# Side-chain replacements in a nanobody directed at a CarD-like protein

The target is a CarD-like/TRCF RNAP-interacting domain-containing protein from unclassified Candidatus Dependentiae, possibly a single domain of it. Its mostly helical site mixes hydrophobic and charged side chains.

Target sequence: MSTLDEKRRFVLDEKVVYPGHGVARICNMVDKVVGGSVTQFFELSFYHKEMTILVPVTSSSIVGLRKLSSKENIEHAFKILYEVKEVSCESSSSNWNRRNKDYQNKLRSGNLYDICKIYRDLKRISVKKELSFGEKNLLSKTESLLVEEISIVNDVGEDKIMRDIRSIFI

Starting nanobody (VHH): QWQLVESGGGLVQAGGSLRLSCTASGFTSNIKFVGWYRQTAGNEREWVAFIFLFGTTFYADSVKGRFTISRDNAKNTVYLQMNSLKPEDTAVYYCAALFRGQPGLSWGQGTPVTVSS

Structure prediction before any mutation:
């Protein structure tokens, strides 16, 4: 009980990560009547999107809301990107469906390491063959998520981060 | 064959400074990033800082503001400027690099740093 509360406590003005959408700030706490009872929400404002999302305080763990990665976590994420791993380039529809389902599961988790694994795999495939439209979109999305979080945690411009991350795969 | 050679370690009083160097002999155009790690007896190596090919730097929170990593590509050398040293910075410091086509980090032999109180 207390361990979950400690790991899940979020406060006003704190930067957090919403899976699949990126870094947001908790800019307000609001009460709304839902189903006849008052429910408290975090109001999230995103850094790269003109959008806000309301997340129920009691279900923030269910949606996968998380704190920003530590610098040690980011160092580990870079090790994942550098990892030399043979990536299957099979184009059969059942293999693609299984791989895409795995990628969507990883993206939904919001875990930094999982996002790195998707990005790394797609980058290494792209060296061997042209990516599909869906794969290109996923590569771009995972790159944006990585670059945004790393940039914010380390207070470094996104263009510089992007250039260095891409250089891993040259 | 290429090798990583650290230098600049030694004994220093708390509050003092040291500059560590890591020089890569051999092929250097294949280095994607260089980092510094440190290890105390009985513990796993701990990340300290790294620098990317295009100069982006990252630091562990324990050294932020006190340590600066930099590189001189013409000399195939990476530096770790360590200021405001504390006794807890005492460790063997290792240079590590990722070379293109290699699985994982390649390590130097280490240079001991002792910070006396």
């Amino acid at each position: 009980m207390s361990t979950l509360d400690e790991k899940r406590r979020f406060v006003l003005d704190e930067k957090v990560v919403y899976p699949g959408h990126g870094v947001a700030r908790i800019c307000n706490m609001v009460d709304k009547v839902v189903g006849g009872s008052v429910t408290q929400f975090f109001e999230l404002s995103f850094y790269h999107k003109e959008m806000t999302i309301l997340v129920p305080v009691t279900s923030s763990s269910i949606v996968g809301l998380r704190k920003l990665s530590s610098k040690e976590n980011i160092e580990h994420a870079f090790k994942i990107l550098y990892e030399v791993k043979e990536v299957s380039c099979e184009s059969s529809s059942s293999n693609w469906n299984r791989r895409n389902k795995d990628y969507q599961n990883k993206l939904r988790s919001g875990n930094l390491y999982d996002i790195c694994k998707i990005y790394r795999d797609l980058k290494r495939i792209s060296v061997k063959k042209e990516l599909s439209f869906g794969e290109k979109n996923l590569l771009s999305k995972t790159e944006s998520l990585l670059v945004e979080e790393i940039s914010i945690v380390n207070d470094v411009g996104e263009d510089k981060i992007m250039r260095d991350i891409r250089s891993i795969f040259i | 064959q290429w090798q990583l050679v650290e230098s600049g370690g030694g004994l220093v009083q708390a509050g003092g400074s040291l500059r560590l160097s890591c020089t890569a002999s051999g092929f250097t155009s294949n280095i994607k990033f260089v980092g510094w790690y440190r290890q105390t007896a009985g513990n796993e190596r701990e990340w300290v800082a790294f620098i990317f090919l295009f100069g982006t730097t990252f630091y562990a929170d324990s050294v932020k503001g006190r340590f600066t990593i930099s590189r001189d590509n013409a000399k195939n050398t990476v530096y770790l400027q360590m200021n405001s040293l504390k006794p807890e910075d005492t460790a063997v410091y290792y240079c590590a690099a990722l070379f293109r086509g290699q699985p994982g980090l390649s390590w130097g032999q280490g240079t001991p740093v002792t910070v006396s109180s």

Numbering runs sequentially along each chain and follows no antibody scheme. All structures and outcomes are computed, and none is confirmed by experiment.

Initially, the binder's CDR2 covers target Phe78 and Asp164, CDR1 and CDR3 meet target Tyr82, and the framework lies against target Lys71 and Glu75. Each trial makes replacements in the parent, the best binder design so far.

## F33W+F52W+F58I

Binder Phe33 rests on target Tyr82, Phe52 on target Phe78, Asp164 and Ile168, and Phe58 on target Phe78, Ile150, Asn154 and Ile161. Predicted binding by the variant trails far behind the parent's. No reliable pose emerges. The tryptophans may crowd the interface, or isoleucine may cover the hydrophobic patch poorly.

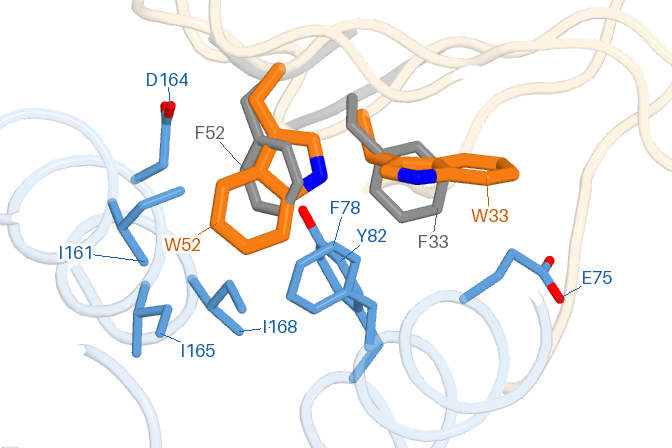
F52W and F33W near target Phe78, Tyr82 and Asp164, with old side chains gray, new ones orange and target residues blue. The close-ups each come from a single predicted structure, whose polar contacts are dashed; the description keeps to bonds found in a majority of the models.

## N30I+F33L+F54G

Binder Asn30 has no steady contact, and Phe33 meets target Tyr82. Binder Phe54 lies against target Arg163, Asp164 and Ser167, with a backbone hydrogen bond to Asp164. Following these replacements, modelled binding is greatly reduced. The variant cannot be placed with confidence, so contacts do not explain the loss.

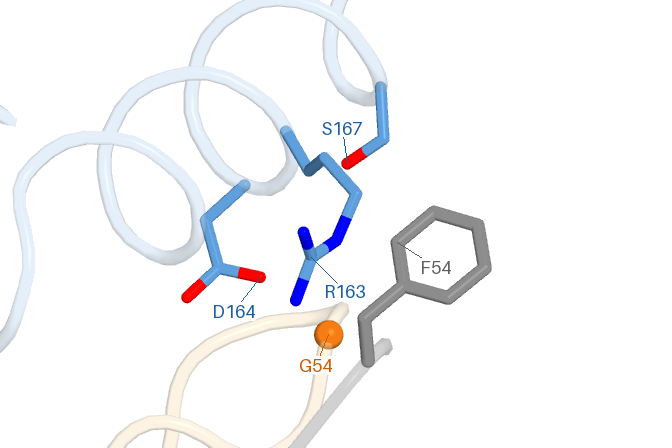
F54G beside target Arg163, Asp164 and Ser167.

## K32W+G55K

Binder Lys32 hydrogen-bonds to the backbone of target Ser167 and Ile170, while Gly55 grazes target Lys160 and Asp164. The variant is expected to fall short of the parent in binding. Its pose is uncertain, but tryptophan probably cannot reproduce the bonds of lysine's flexible amine.

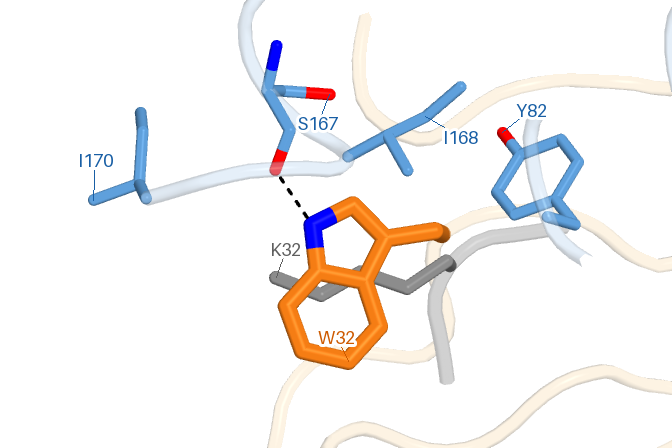
K32W beside target Tyr82, Ser167, Ile168 and Ile170.

## F54G+Q102E

Binder Phe54 covers target Arg163, Asp164 and Ser167, and Gln102 brushes target Val84. Relative to the parent, the variant is predicted to be a roughly equivalent binder, and it is not kept. Gly54 makes no steady contact, and Glu102 remains marginal. Binder Thr56 loses its backbone bond to target Asp164 but gains packing against target Val156, perhaps compensating in part.

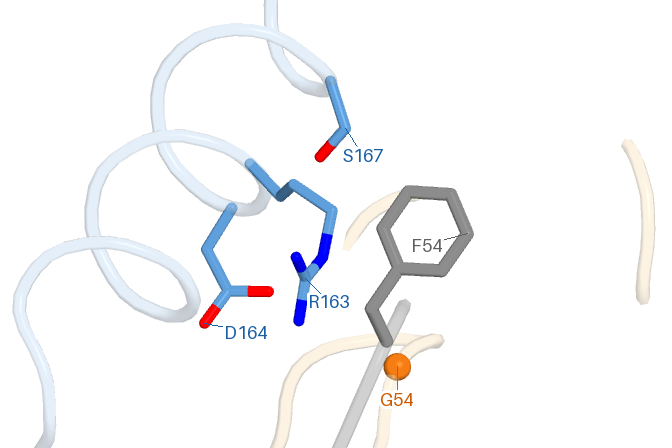
F54G with target Arg163, Asp164 and Ser167.

## G55P+L98Y+R100K

Binder Leu98 rests on target Tyr82, Gly55 skims target Lys160 and Asp164, and Arg100 just reaches target Ile170. The computed change in binding is negligible, and the parent stays. Tyr98 and Lys100 preserve their predecessors' contacts, which may explain the tolerance, while Pro55 has no steady partner. Binder Phe52 trades target Ile168 for Tyr82, and Phe54 releases target Asp164.

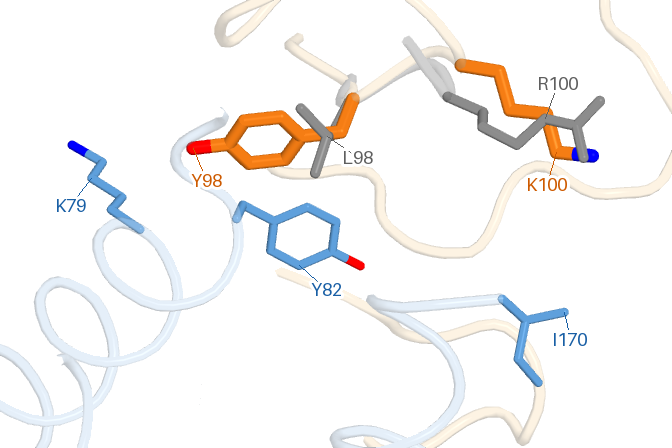
L98Y and R100K near target Lys79, Tyr82 and Ile170.

## F33L+F52L

Binder Phe33 contacts target Tyr82, and Phe52 contacts target Phe78, Asp164 and Ile168. Per the model, the pair probably enhances recognition of the target, and the variant becomes the parent. Both leucines meet target Tyr82, and Leu52 keeps target Phe78 and Asp164. New backbone hydrogen bonds join binder Lys32 to target Tyr82 and binder Leu53 to target Asp164. Smaller side chains may let the loops settle closer, though neither replacement is isolated.

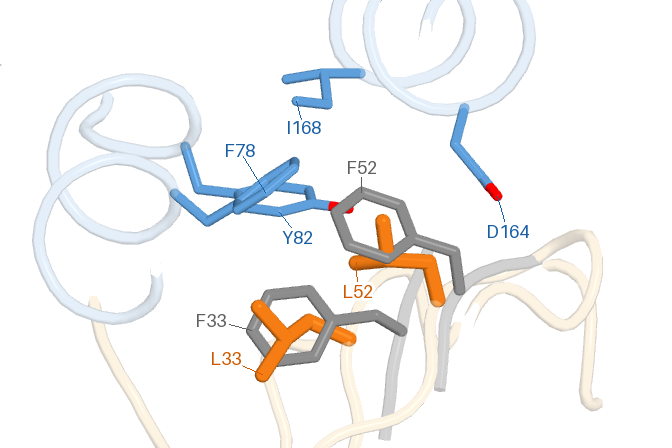
F52L and F33L near target Phe78, Tyr82, Asp164 and Ile168.

## L33Y+F54M+T56K

Binder Leu33 touches target Tyr82, and Phe54 spans target Arg163, Asp164 and Ser167. Binder Thr56 leans on target Lys160 and hydrogen-bonds to Asp164. Predicted binding falls far below the parent's, without a dependable pose. Lys56 removes a bonding hydroxyl and may repel target Lys160, although the other replacements could contribute.

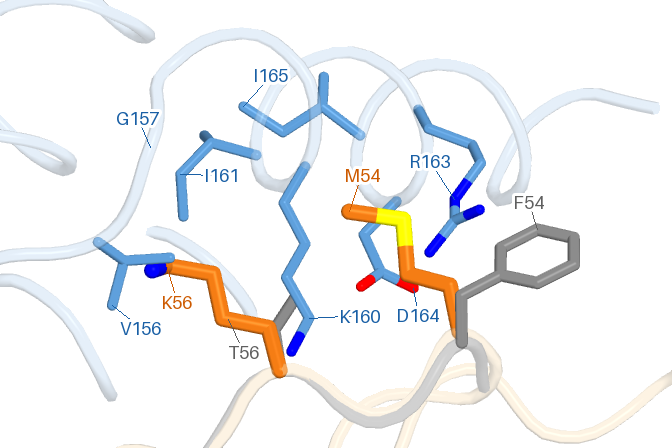
T56K and F54M, laid onto the earlier design's pose, near target Lys160, Arg163 and Asp164.

## G55Q+P103Y

Binder Gly55 lightly touches target Lys160 and Asp164, and Pro103 has no steady partner. Following these replacements, modelled binding is enhanced, and both are carried forward. Gln55 stays peripheral, whereas Tyr103 packs against target Val84 and Arg124. Binder Lys32 leaves target Tyr82 and Ser167 to settle on Ile168 and Ile170. The tyrosine ring plausibly widens the interface, though Gln55 may also help.

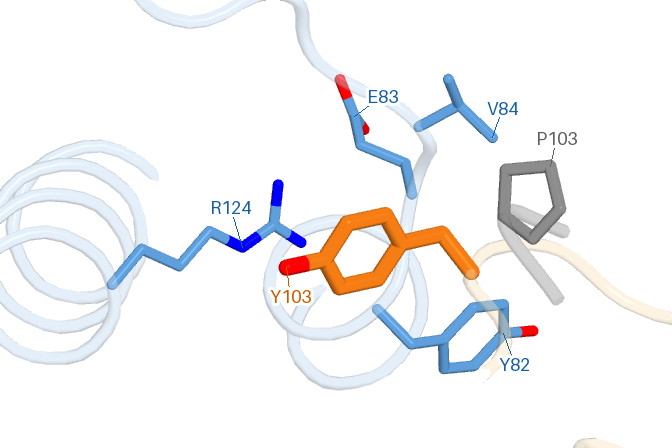
P103Y near target Val84 and Arg124, with the old binder laid onto the new pose.

## F54G+F99L

Binder Phe54 still covers target Arg163, Asp164 and Ser167, while Phe99 lacks steady contact. The variant is expected to bind less well than the parent. Gly54 only grazes target Lys160 and Asp164, Leu99 gains nothing, and binder Lys32 loses its bonds to target Ile168 and Ile170. Since F54G is tolerated alongside Q102E, the cost may arise from F99L or from the changed parent.

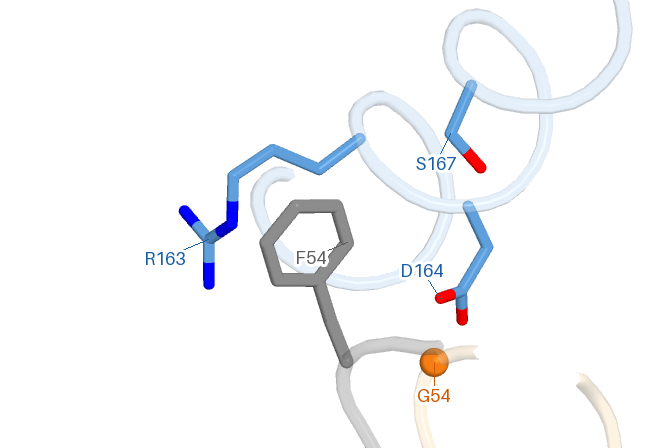
F54G facing target Arg163, Asp164 and Ser167.

## N30I+V34G+L52F

Binder Asn30 and Val34 make no steady contact, and Leu52 lies on target Phe78 and Asp164. Relative to the parent, the variant is a better predicted binder and succeeds it. Phe52 regains target Ile168 and binder Thr56 adds packing against target Asp164, although some contacts lapse, including binder Leu53's backbone bond. Ile30 and Gly34 do not engage the target, so any contribution is presumably indirect, perhaps by accommodating the restored ring.

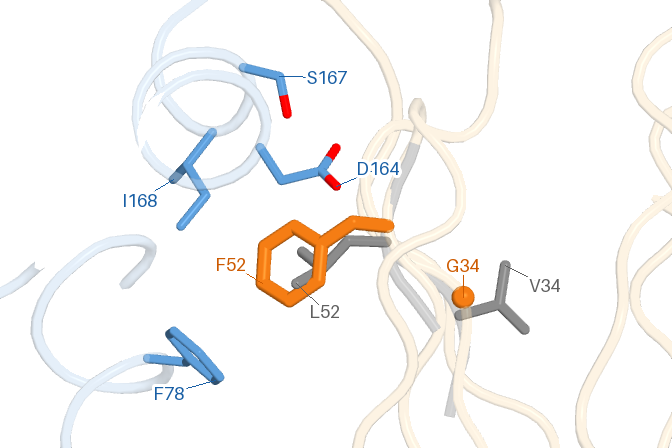
L52F and V34G with target Phe78, Asp164, Ser167 and Ile168.

## K32L+R100M+G101Y

Binder Lys32 hydrogen-bonds to the backbone of target Ile168 and Ile170. Binder Arg100 rests on Ile170, which Gly101 scarcely reaches. The computed change in binding is a large decrease, and no trustworthy pose remains. Ile170 ends the target chain shown, so removing two positive charges near its carboxylate may be costly, as may losing the lysine's bonds.

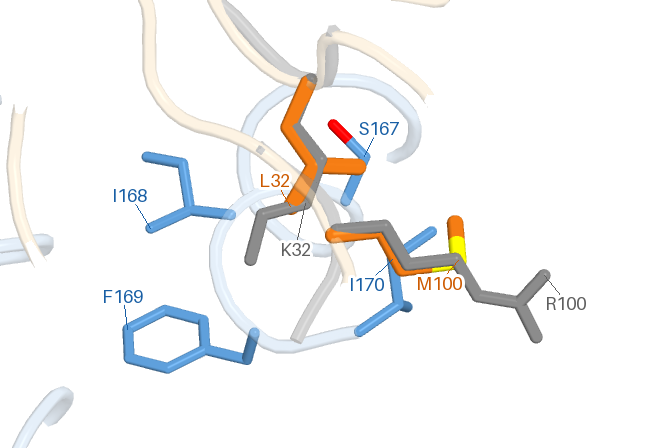
K32L and R100M, laid onto the earlier design's pose, near target Ser167 through Ile170.

## F52L+T56I+F58G

Binder Phe52 contacts target Phe78, Asp164 and Ile168, Thr56 hydrogen-bonds to target Asp164, and Phe58 covers target Ile74, Phe78, Ile150 and Asn154. Per the model, this combination probably impairs recognition severely. The pose is unresolved. Because Leu52 occurs in earlier parents, loss of the Thr56 hydroxyl or Phe58 ring seems the likelier cause.

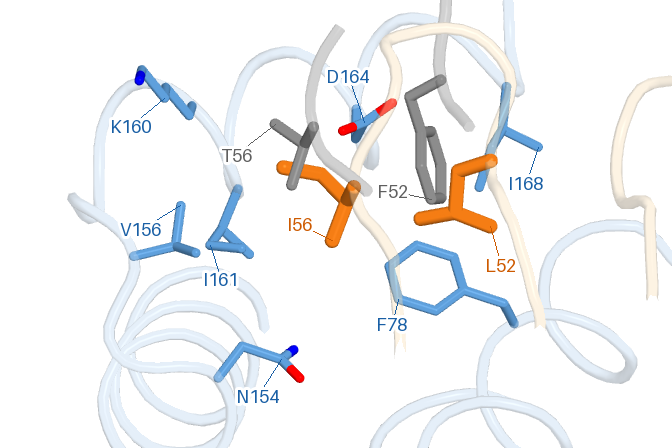
T56I and F52L near target Phe78, Asp164 and Ile168.

## Y59T+L98R

Binder Tyr59 brushes target Lys71, and Leu98 sits against target Tyr82. Predicted binding lags far behind the parent's. Thr59 remains marginal. Arg98 keeps the packing and bonds to the backbone of target Tyr82, but approaches target Arg124. Repulsion may outweigh the new bond, and contacts also disappear elsewhere, including that of binder Phe50 with target Phe78.

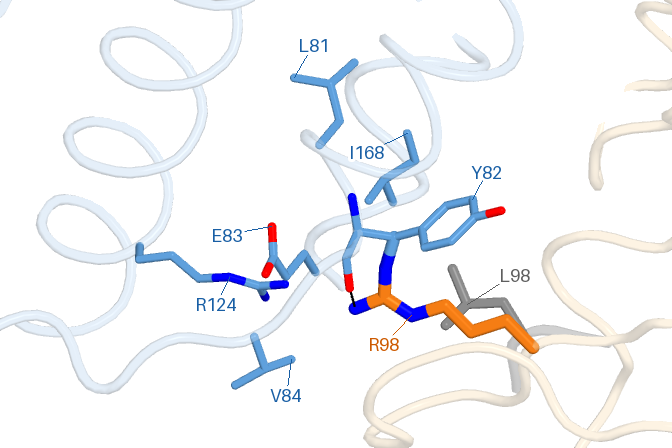
L98R near target Tyr82, Val84 and Arg124.

## F50H+G101F

Binder Phe50 lies across target Glu75 and Phe78, while Gly101 skims target Ile170. Following these replacements, modelled binding is reduced. Phe101 gains packing and a backbone hydrogen bond with target Ile170, but His50 retains only target Glu75. Binder Thr57 and Phe58 lose target Asn154 and Ile74, respectively. The smaller, more polar histidine may loosen the hydrophobic centre.

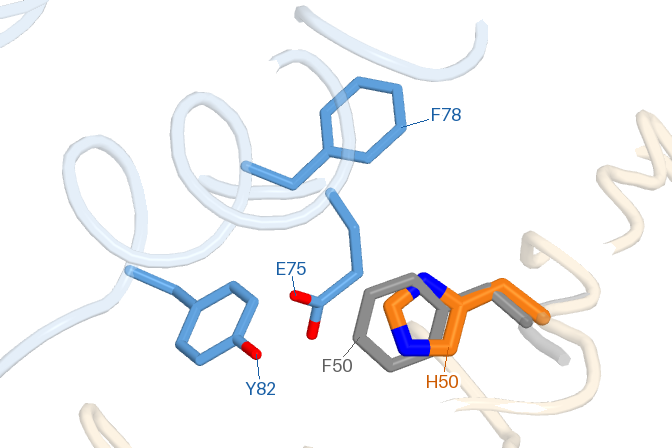
F50H near target Glu75, Phe78 and Tyr82.

## T56Y+Y103I

Binder Thr56 bonds to target Asp164 through both backbone and side chain, and Tyr103 rests on target Val84 and Arg124. The variant is expected to fall far short of the parent in binding. Its placement is unreliable. Tyrosine may be too long to replace threonine, and isoleucine may not span the surface that Tyr103 covers.

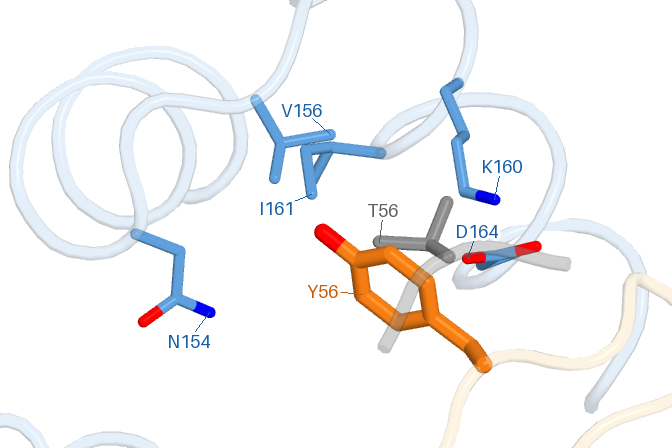
T56Y near target Val156, Lys160 and Asp164.

## The resulting design and the target's preferences

The best design carries N30I+F33L+V34G+G55Q+P103Y, with Phe52 restored, and is predicted to bind far better than the start, through a confidently modelled interface.

Final sequence: QWQLVESGGGLVQAGGSLRLSCTASGFTSIIKLGGWYRQTAGNEREWVAFIFLFQTTFYADSVKGRFTISRDNAKNTVYLQMNSLKPEDTAVYYCAALFRGQYGLSWGQGTPVTVSS

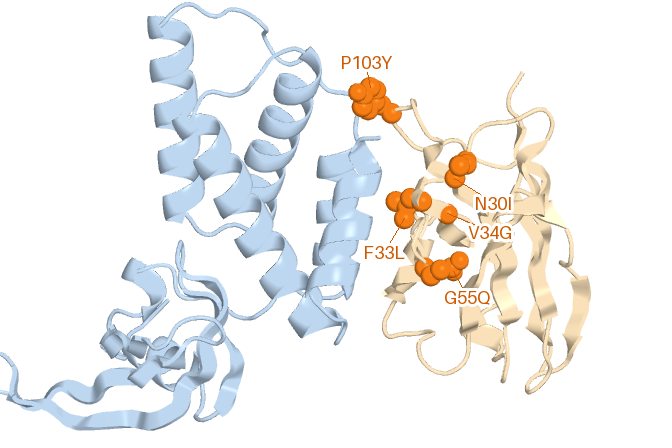
The final complex, with the target pale blue, the binder pale orange and side chains that differ from the start as orange spheres.

The predictions favor a binder with phenylalanines at 50, 52 and 58 around target Phe78, although leucine can serve at 52, and leucines at 33 and 98 against target Tyr82. Around this hydrophobic centre, they favor binder Thr56 bonding to target Asp164, Lys32 bonding to the target's terminal backbone, and Tyr103 reaching target Val84 and Arg124. Binder Phe54 appears worth keeping, though its value may depend on context.

Since every trial combines replacements, individual assignments remain inferences. Within that limit, the predictions disfavor positive charge near target Arg124 or Lys160, tryptophan or tyrosine at binder position 33, smaller side chains at 50 or 58, and exchanging the polar groups of Lys32 or Thr56 for bulk or hydrophobicity.